Researcher: An aspartate sits beside a patch of leucines on the helical face of our target, a DUF2285 domain-containing protein from Sphingomonadaceae.

The target sequence is: MVEHEPMIADEAPGGEALTAYDEARLRTYLRLLDADAEGADWREVARIVLNRDPDADHDGSLRCWETHLARARLVAADRHGAMHEALDASGRIRKELP

The starting minibinder is: HRRLTEAELESALARLALVRWEIQLYDAGRIEASAVHPSAAVERAFREVIADLEEEGLEPEAEFLRELYRQWREILRRAQ

In silico complex, binder last:
């Protein structure tokens, strides 16, 4: 059975702060980033991941995809910075050995 | 195994960072195991990044990601 994400807003949240919306849609963001890495057609991504139909509403579907992909990237970059700091801490503990 | 380009590595690490956040939310009781994303792409990202770190001799970094991968797999197992 395919798992369903919560309702996807017409536009993703703006701003730098992570929100409850983001927490509830981490799977959506990962699916968007997976598709983007594989060069998937945004129209198919909108249909499959965001439940939008570009043939019925091209501009709305495009905006939903664009803003959610951008949000996915912003959230991922924020979390990557935090993870990079944790990785650096592990590496720095070991740097003092020959 | 094919070495990742710099762009591919950055992309993979960003995805793994979101996986790490899912694990943190799960550990905090804020999401259920079933909300954690099962993905062949995530599986590949773990494998490829860890292999690259091992080839570079970055063992503490590789160990960090191996532990993260173990945690991710355990949560997915619980979600069935």
């Amino acid at each position: 059975m395919v798992e369903h994400e919560p309702m996807i807003a017409d536009e993703a949240p703006g701003g730098e702060a992570l929100t409850a919306y983001d927490e509830a849609r981490l799977r959506t963001y990962l699916r968007l980033l997976d598709a983007d890495a594989e060069g998937a057609d945004w129209r198919e991504v909108a249909r499959i991941v965001l439940n939008r139909d570009p043939d019925a509403d091209h501009d709305g579907s495009l905006r939903c995809w664009e803003t959610h992909l951008a949000r996915a990237r912003l959230v991922a970059a924020d979390r990557h910075g935090a993870m990079h700091e944790a990785l650096d801490a592990s590496g720095r503990i070991r740097k003092e050995l020959p | 195994h094919r070495r990742l380009t710099e762009a591919e590595l950055e992309s993979a690490l960003a995805r793994l960072a979101l996986v790490r956040w899912e694990i943190q939310l799960y550990d905090a009781g804020r999401i259920e195991a079933s909300a954690v994303h099962p993905s062949a792409a995530v599986e590949r990202a773990f494998r490829e990044v860890i292999a690259d770190l091992e080839e570079e001799g970055l063992e503490p970094e590789a160990e960090f990601l191996r532990e993260l991968y173990r945690q991710w797999r355990e949560i997915l197992r619980r979600a069935q």

What kind of evidence do we have?

Modeller: Both the complexes and the binding outcomes are computed, with nothing measured. Each step edits the binder and is compared with the baseline, the best design so far.

Researcher: In the binder's third helix, F64 rests on target M83, A86 and L87. What does F64V do?

Modeller: It is predicted to diminish binding sharply. Valine keeps only L87, and is probably too small to cover this hydrophobic patch.

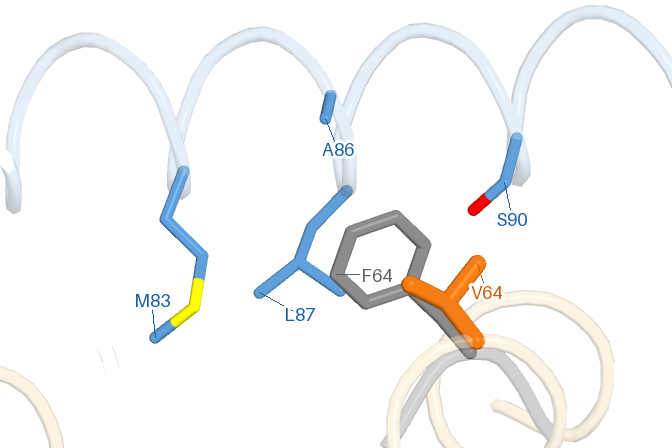
F64V near target M83, A86 and L87, with the old side chain gray, the new one orange and target residues blue. Dashes in these pictures mark polar contacts in a single prediction; some don't hold up in repeat predictions, and the text doesn't count them.

Researcher: And F64Y, against that same patch?

Modeller: Predicted binding is about the same, so F64 stays. Tyrosine also keeps only L87, so the contacts don't explain its advantage over valine. Aromatic bulk may be what matters.

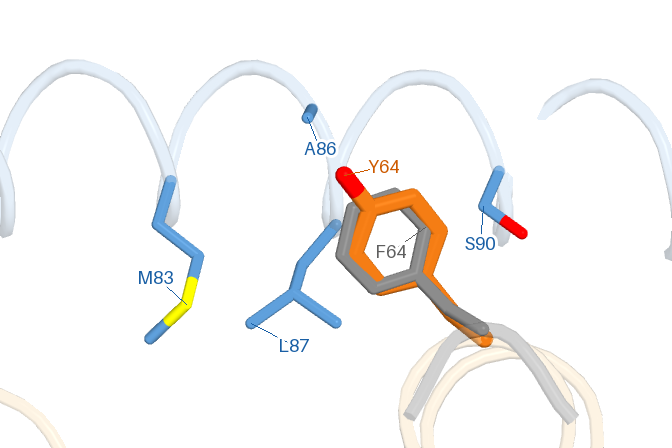
F64Y beside target M83, A86 and L87.

Researcher: A17, in the first helix, lies against target R79, H80 and M83. What about A17V?

Modeller: The modelled interaction gets weaker. The binder shifts, and valine meets target A76 and D78 instead. Space may be tight for a branched side chain.

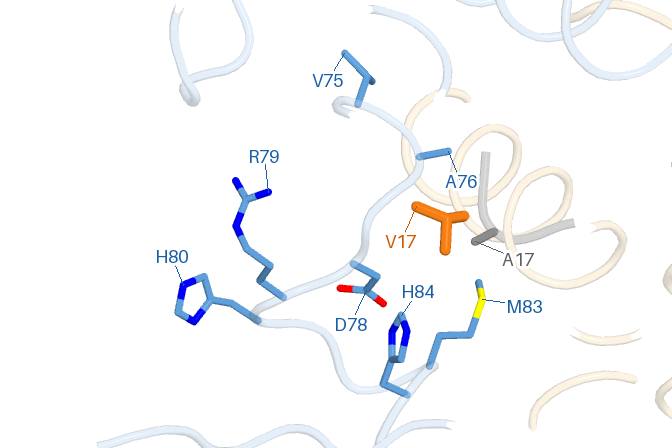
A17V among target A76, D78, R79, H80 and M83.

Researcher: Along that helix, E22 touches target L26. How does E22Q fare?

Modeller: It is predicted to boost binding and becomes the baseline. Glutamine retains L26, while binder R15 gains target L30. A neutral amide plausibly suits this leucine surface better than a charge.

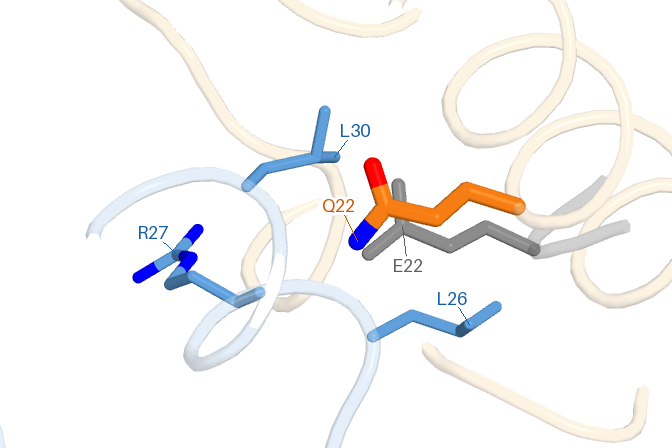
E22Q with target L26, R27 and L30.

Researcher: First-helix L13 now leans on target H80. What happens with L13I?

Modeller: That design is expected to be a weaker binder. Isoleucine still reaches H80, but binder A17 loses it and binder R15 loses target L30. Branching near the backbone may unsettle the neighboring packing.

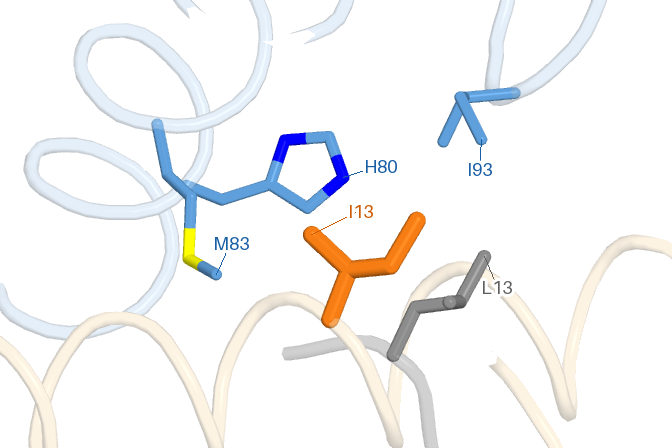
L13I near target H80 and M83.

Researcher: A17 still touches target R79, H80 and M83. What does A17V do on this baseline?

Modeller: Here it is predicted to be tolerated, without a gain, so alanine stays. Valine keeps those partners and adds target A76. Whether it fits seems to depend on the surrounding design.

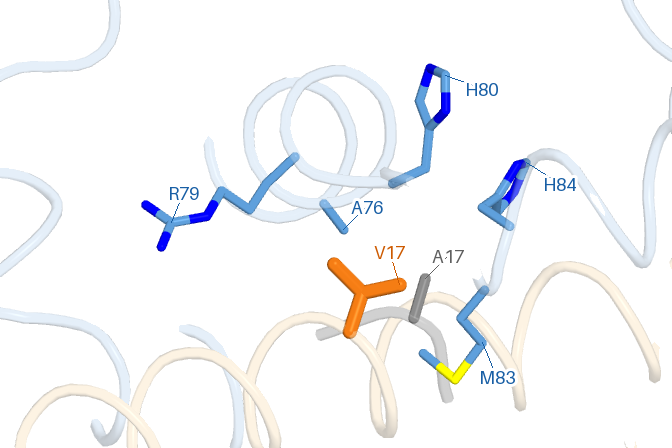
A17V with target A76, R79, H80 and M83.

Researcher: H37, in a binder loop, sits against target R27, L30 and R31 and hydrogen-bonds to D34. What about H37Y?

Modeller: Predicted binding is stronger, and the edit is carried forward. Tyrosine preserves those contacts and also packs against D34, while binder R15 settles onto target L33 and D34. The larger ring probably fills the site better while still donating a hydrogen bond.

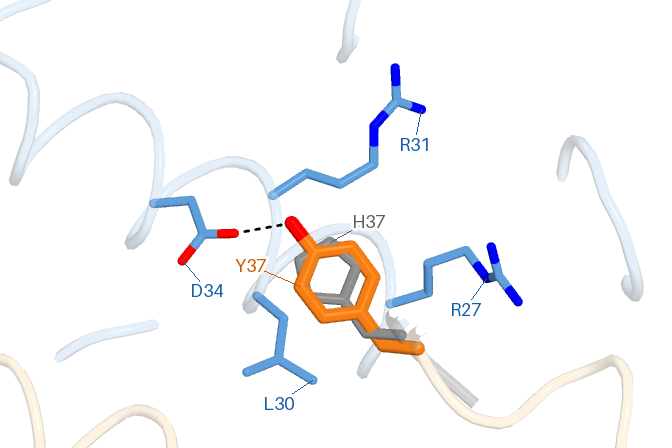
H37Y among target R27, L30, R31 and D34.

Researcher: Suppose Y37M replaces that ring, which spans target R27 through D34?

Modeller: The edit is predicted to be damaging. Methionine touches only R27, and hydrogen bonds from binder S34 to target R27 and binder S39 to target D34 disappear too. The polar ring may help position the whole loop.

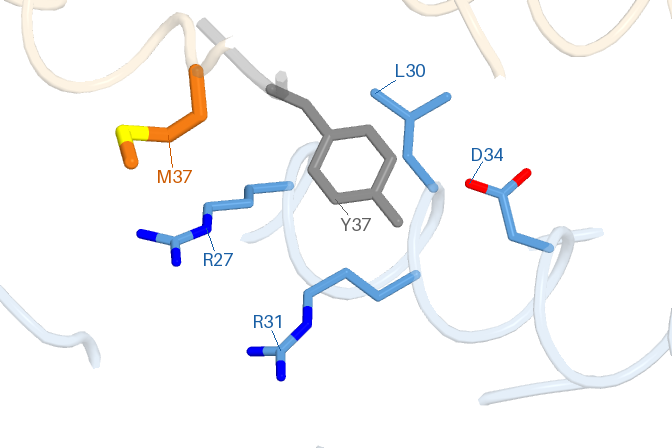
Y37M with target R27, L30, R31 and D34.

Researcher: E61, in the third helix, contacts target L87. What does E61A change?

Modeller: Predicted binding hardly moves, and the baseline stands. Alanine only grazes target R92, I93 and E96, suggesting that the glutamate contributes little.

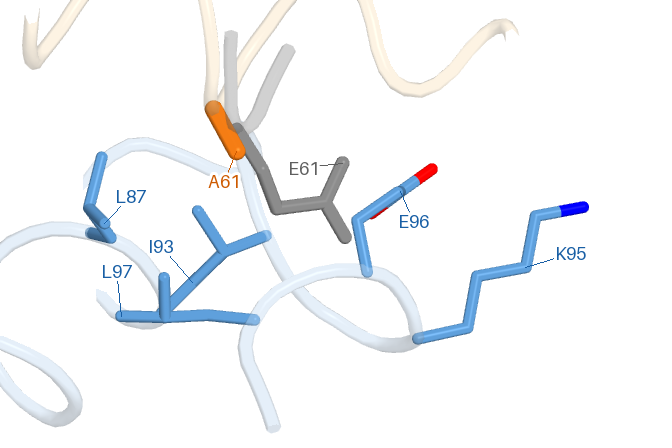
E61A near target L87, I93 and E96.

Researcher: And reversing the charge beside target L87, with E61K?

Modeller: The modelled interaction is essentially unchanged, so E61 remains. Lysine just brushes target E96 and L97. Charge seems unimportant at this edge.

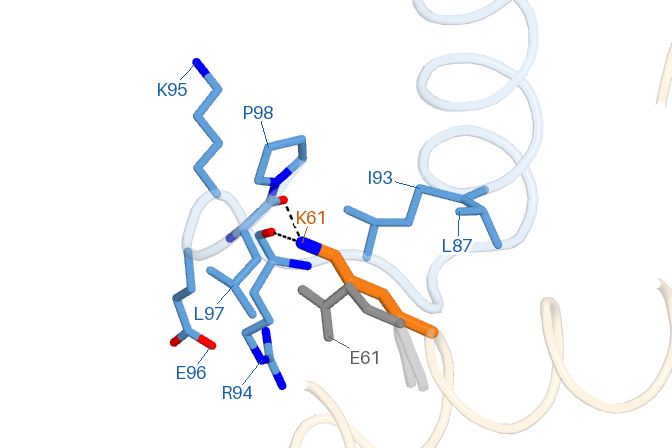
E61K near target L87, E96 and L97.

Researcher: First-helix R15 lies along target L30, L33 and D34, forming a salt bridge with D34. What about R15T?

Modeller: It is predicted to diminish binding. Threonine scarcely reaches L30 and loses the bridge. Arginine likely serves twice, with its long stem against the leucines and its charged tip at the aspartate.

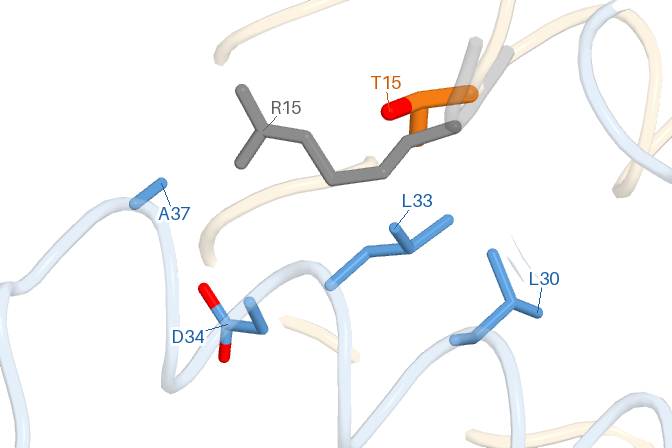
R15T facing target L30, L33 and D34.

Researcher: F64 now touches target M83 and L87. How does F64Y do here?

Modeller: It is predicted to be tolerated, with no advantage, and we keep phenylalanine. Tyrosine holds both contacts, consistent with either ring serving.

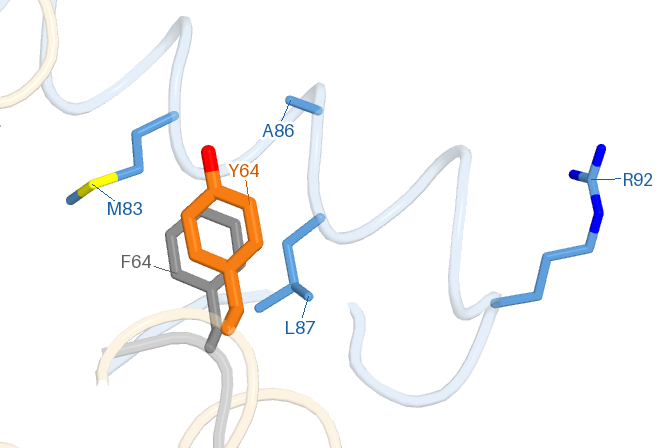
F64Y with target M83, A86 and L87.

Researcher: The binder's L18, in the first helix, nestles among target Y29, L30, V75, A76 and R79. What does L18I do?

Modeller: The modelled interaction gets much weaker. The binder repositions, isoleucine trades Y29 and R79 for target L26, and binder Y37 loses its hydrogen bond to target D34. The pocket appears to select for shape as well as hydrophobicity.

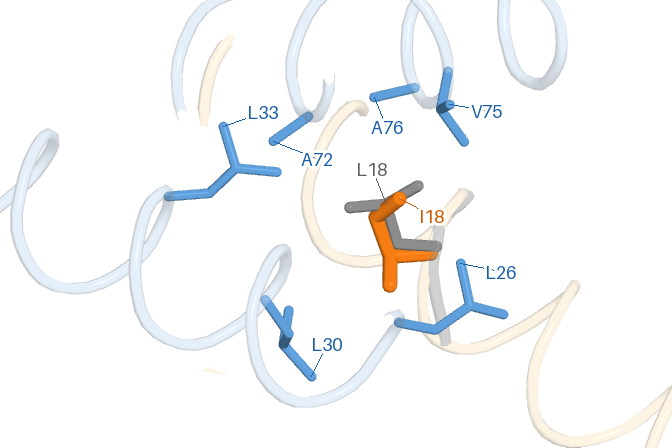
L18I among target L26, L30, V75 and A76, with the old binder laid onto the new pose.

Researcher: What about E61D, shortening the side chain that touches target L87?

Modeller: Predicted binding stays level, and the edit is not kept. Aspartate only skims L87, again suggesting that this contact is dispensable.

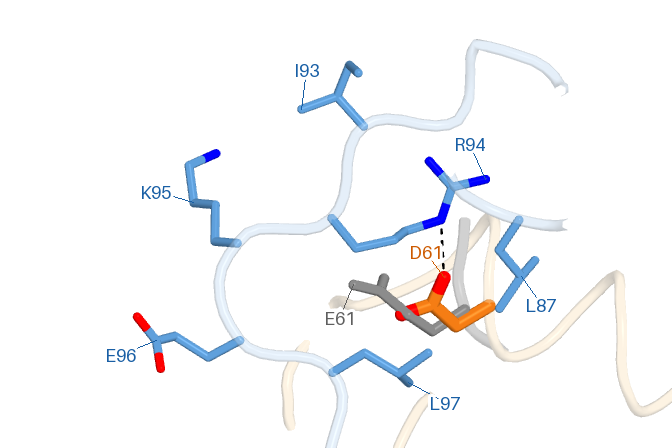
E61D near target L87, I93 and R94.

Researcher: Y37 still covers target R27, L30 and R31 and bonds to D34. And Y37L?

Modeller: That is expected to be a far weaker binder. Leucine retains only R27, and the backbone hydrogen bond from binder S34 to that arginine goes. Like methionine, it lacks a ring and a donor for D34, a likely cause, though the contacts don't explain the steeper fall.

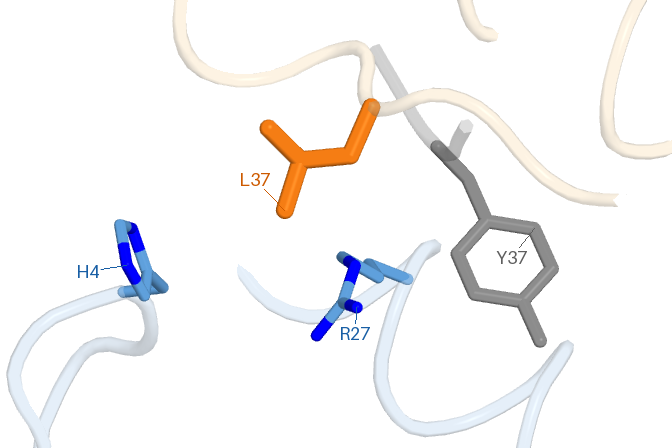
Y37L near target H4 and R27, with the old binder laid onto the new pose.

Researcher: First-helix L16 has no consistent contact with the target. What does L16I do?

Modeller: It is predicted to be advantageous and joins the baseline. Isoleucine reaches target M83. That added hydrophobic packing may be the reason, even though binder R20 now sits near the like charge of target R79.

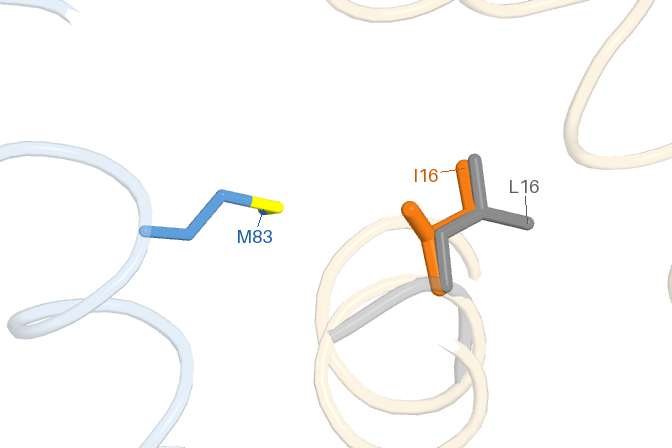
L16I beside target M83.

Researcher: Q22 rests on target L26. How about Q22S?

Modeller: Predicted binding is weaker. Serine hardly reaches L26, and binder V19 loses target L30. Being neutral is apparently not enough, and the position probably needs glutamine's length too.

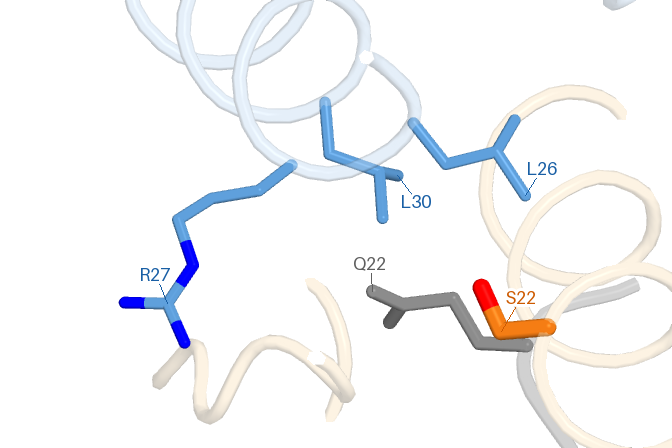
Q22S with target L26, R27 and L30.

Researcher: A17 now touches target R79 and H80. What happens with A17L?

Modeller: The edit is predicted to be damaging, so alanine stays. Leucine keeps both partners, but the binder shifts: its L13, I16 and L18 lose target H80, M83 and R79, respectively. Together with the mixed valine results, this suggests little spare room.

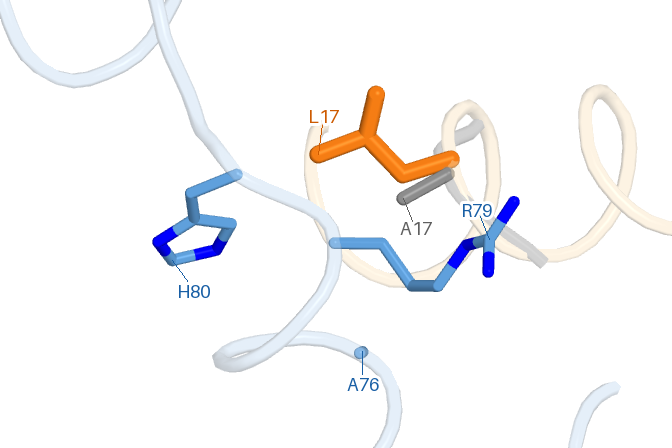
A17L by target A76, R79 and H80, with the old binder laid onto the new pose.

Researcher: Which design comes out best overall?

Modeller: The one carrying L16I, E22Q and H37Y. Its predicted binding is much stronger than the starting design's, and its interface is modelled with confidence.

Its sequence is: HRRLTEAELESALARIALVRWQIQLYDAGRIEASAVYPSAAVERAFREVIADLEEEGLEPEAEFLRELYRQWREILRRAQ

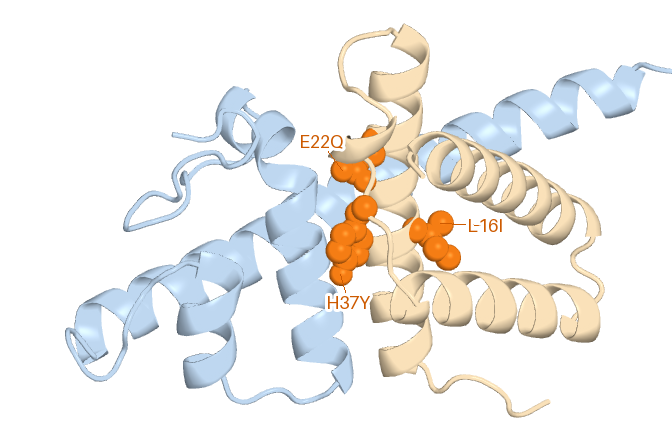
The final complex, with the target pale blue, the binder pale orange and side chains that differ from the start as orange spheres.

Researcher: So what does this target want from a binder?

Modeller: The predictions favor a helix laid across its hydrophobic face, with leucine at binder position 18 in the pocket around target L30, V75 and A76. Along that helix they favor leucine at 13, isoleucine at 16 against target M83, a small alanine at 17 and a long, neutral glutamine at 22 over target L26. Binder W21 also makes broad contact, and binder R30 and R44 pair with target E23 and E38, but these are untested.

Around target D34, they favor arginine at binder position 15 and a hydrogen-bonding ring at 37, preferably tyrosine. Target M83 and L87 suit an aromatic residue at binder position 64, while 61 accepts varied side chains. They disfavor isoleucine at binder positions 13 and 18, leucine at 17, short side chains at 15, 22 and 64, and aliphatic ones at 37.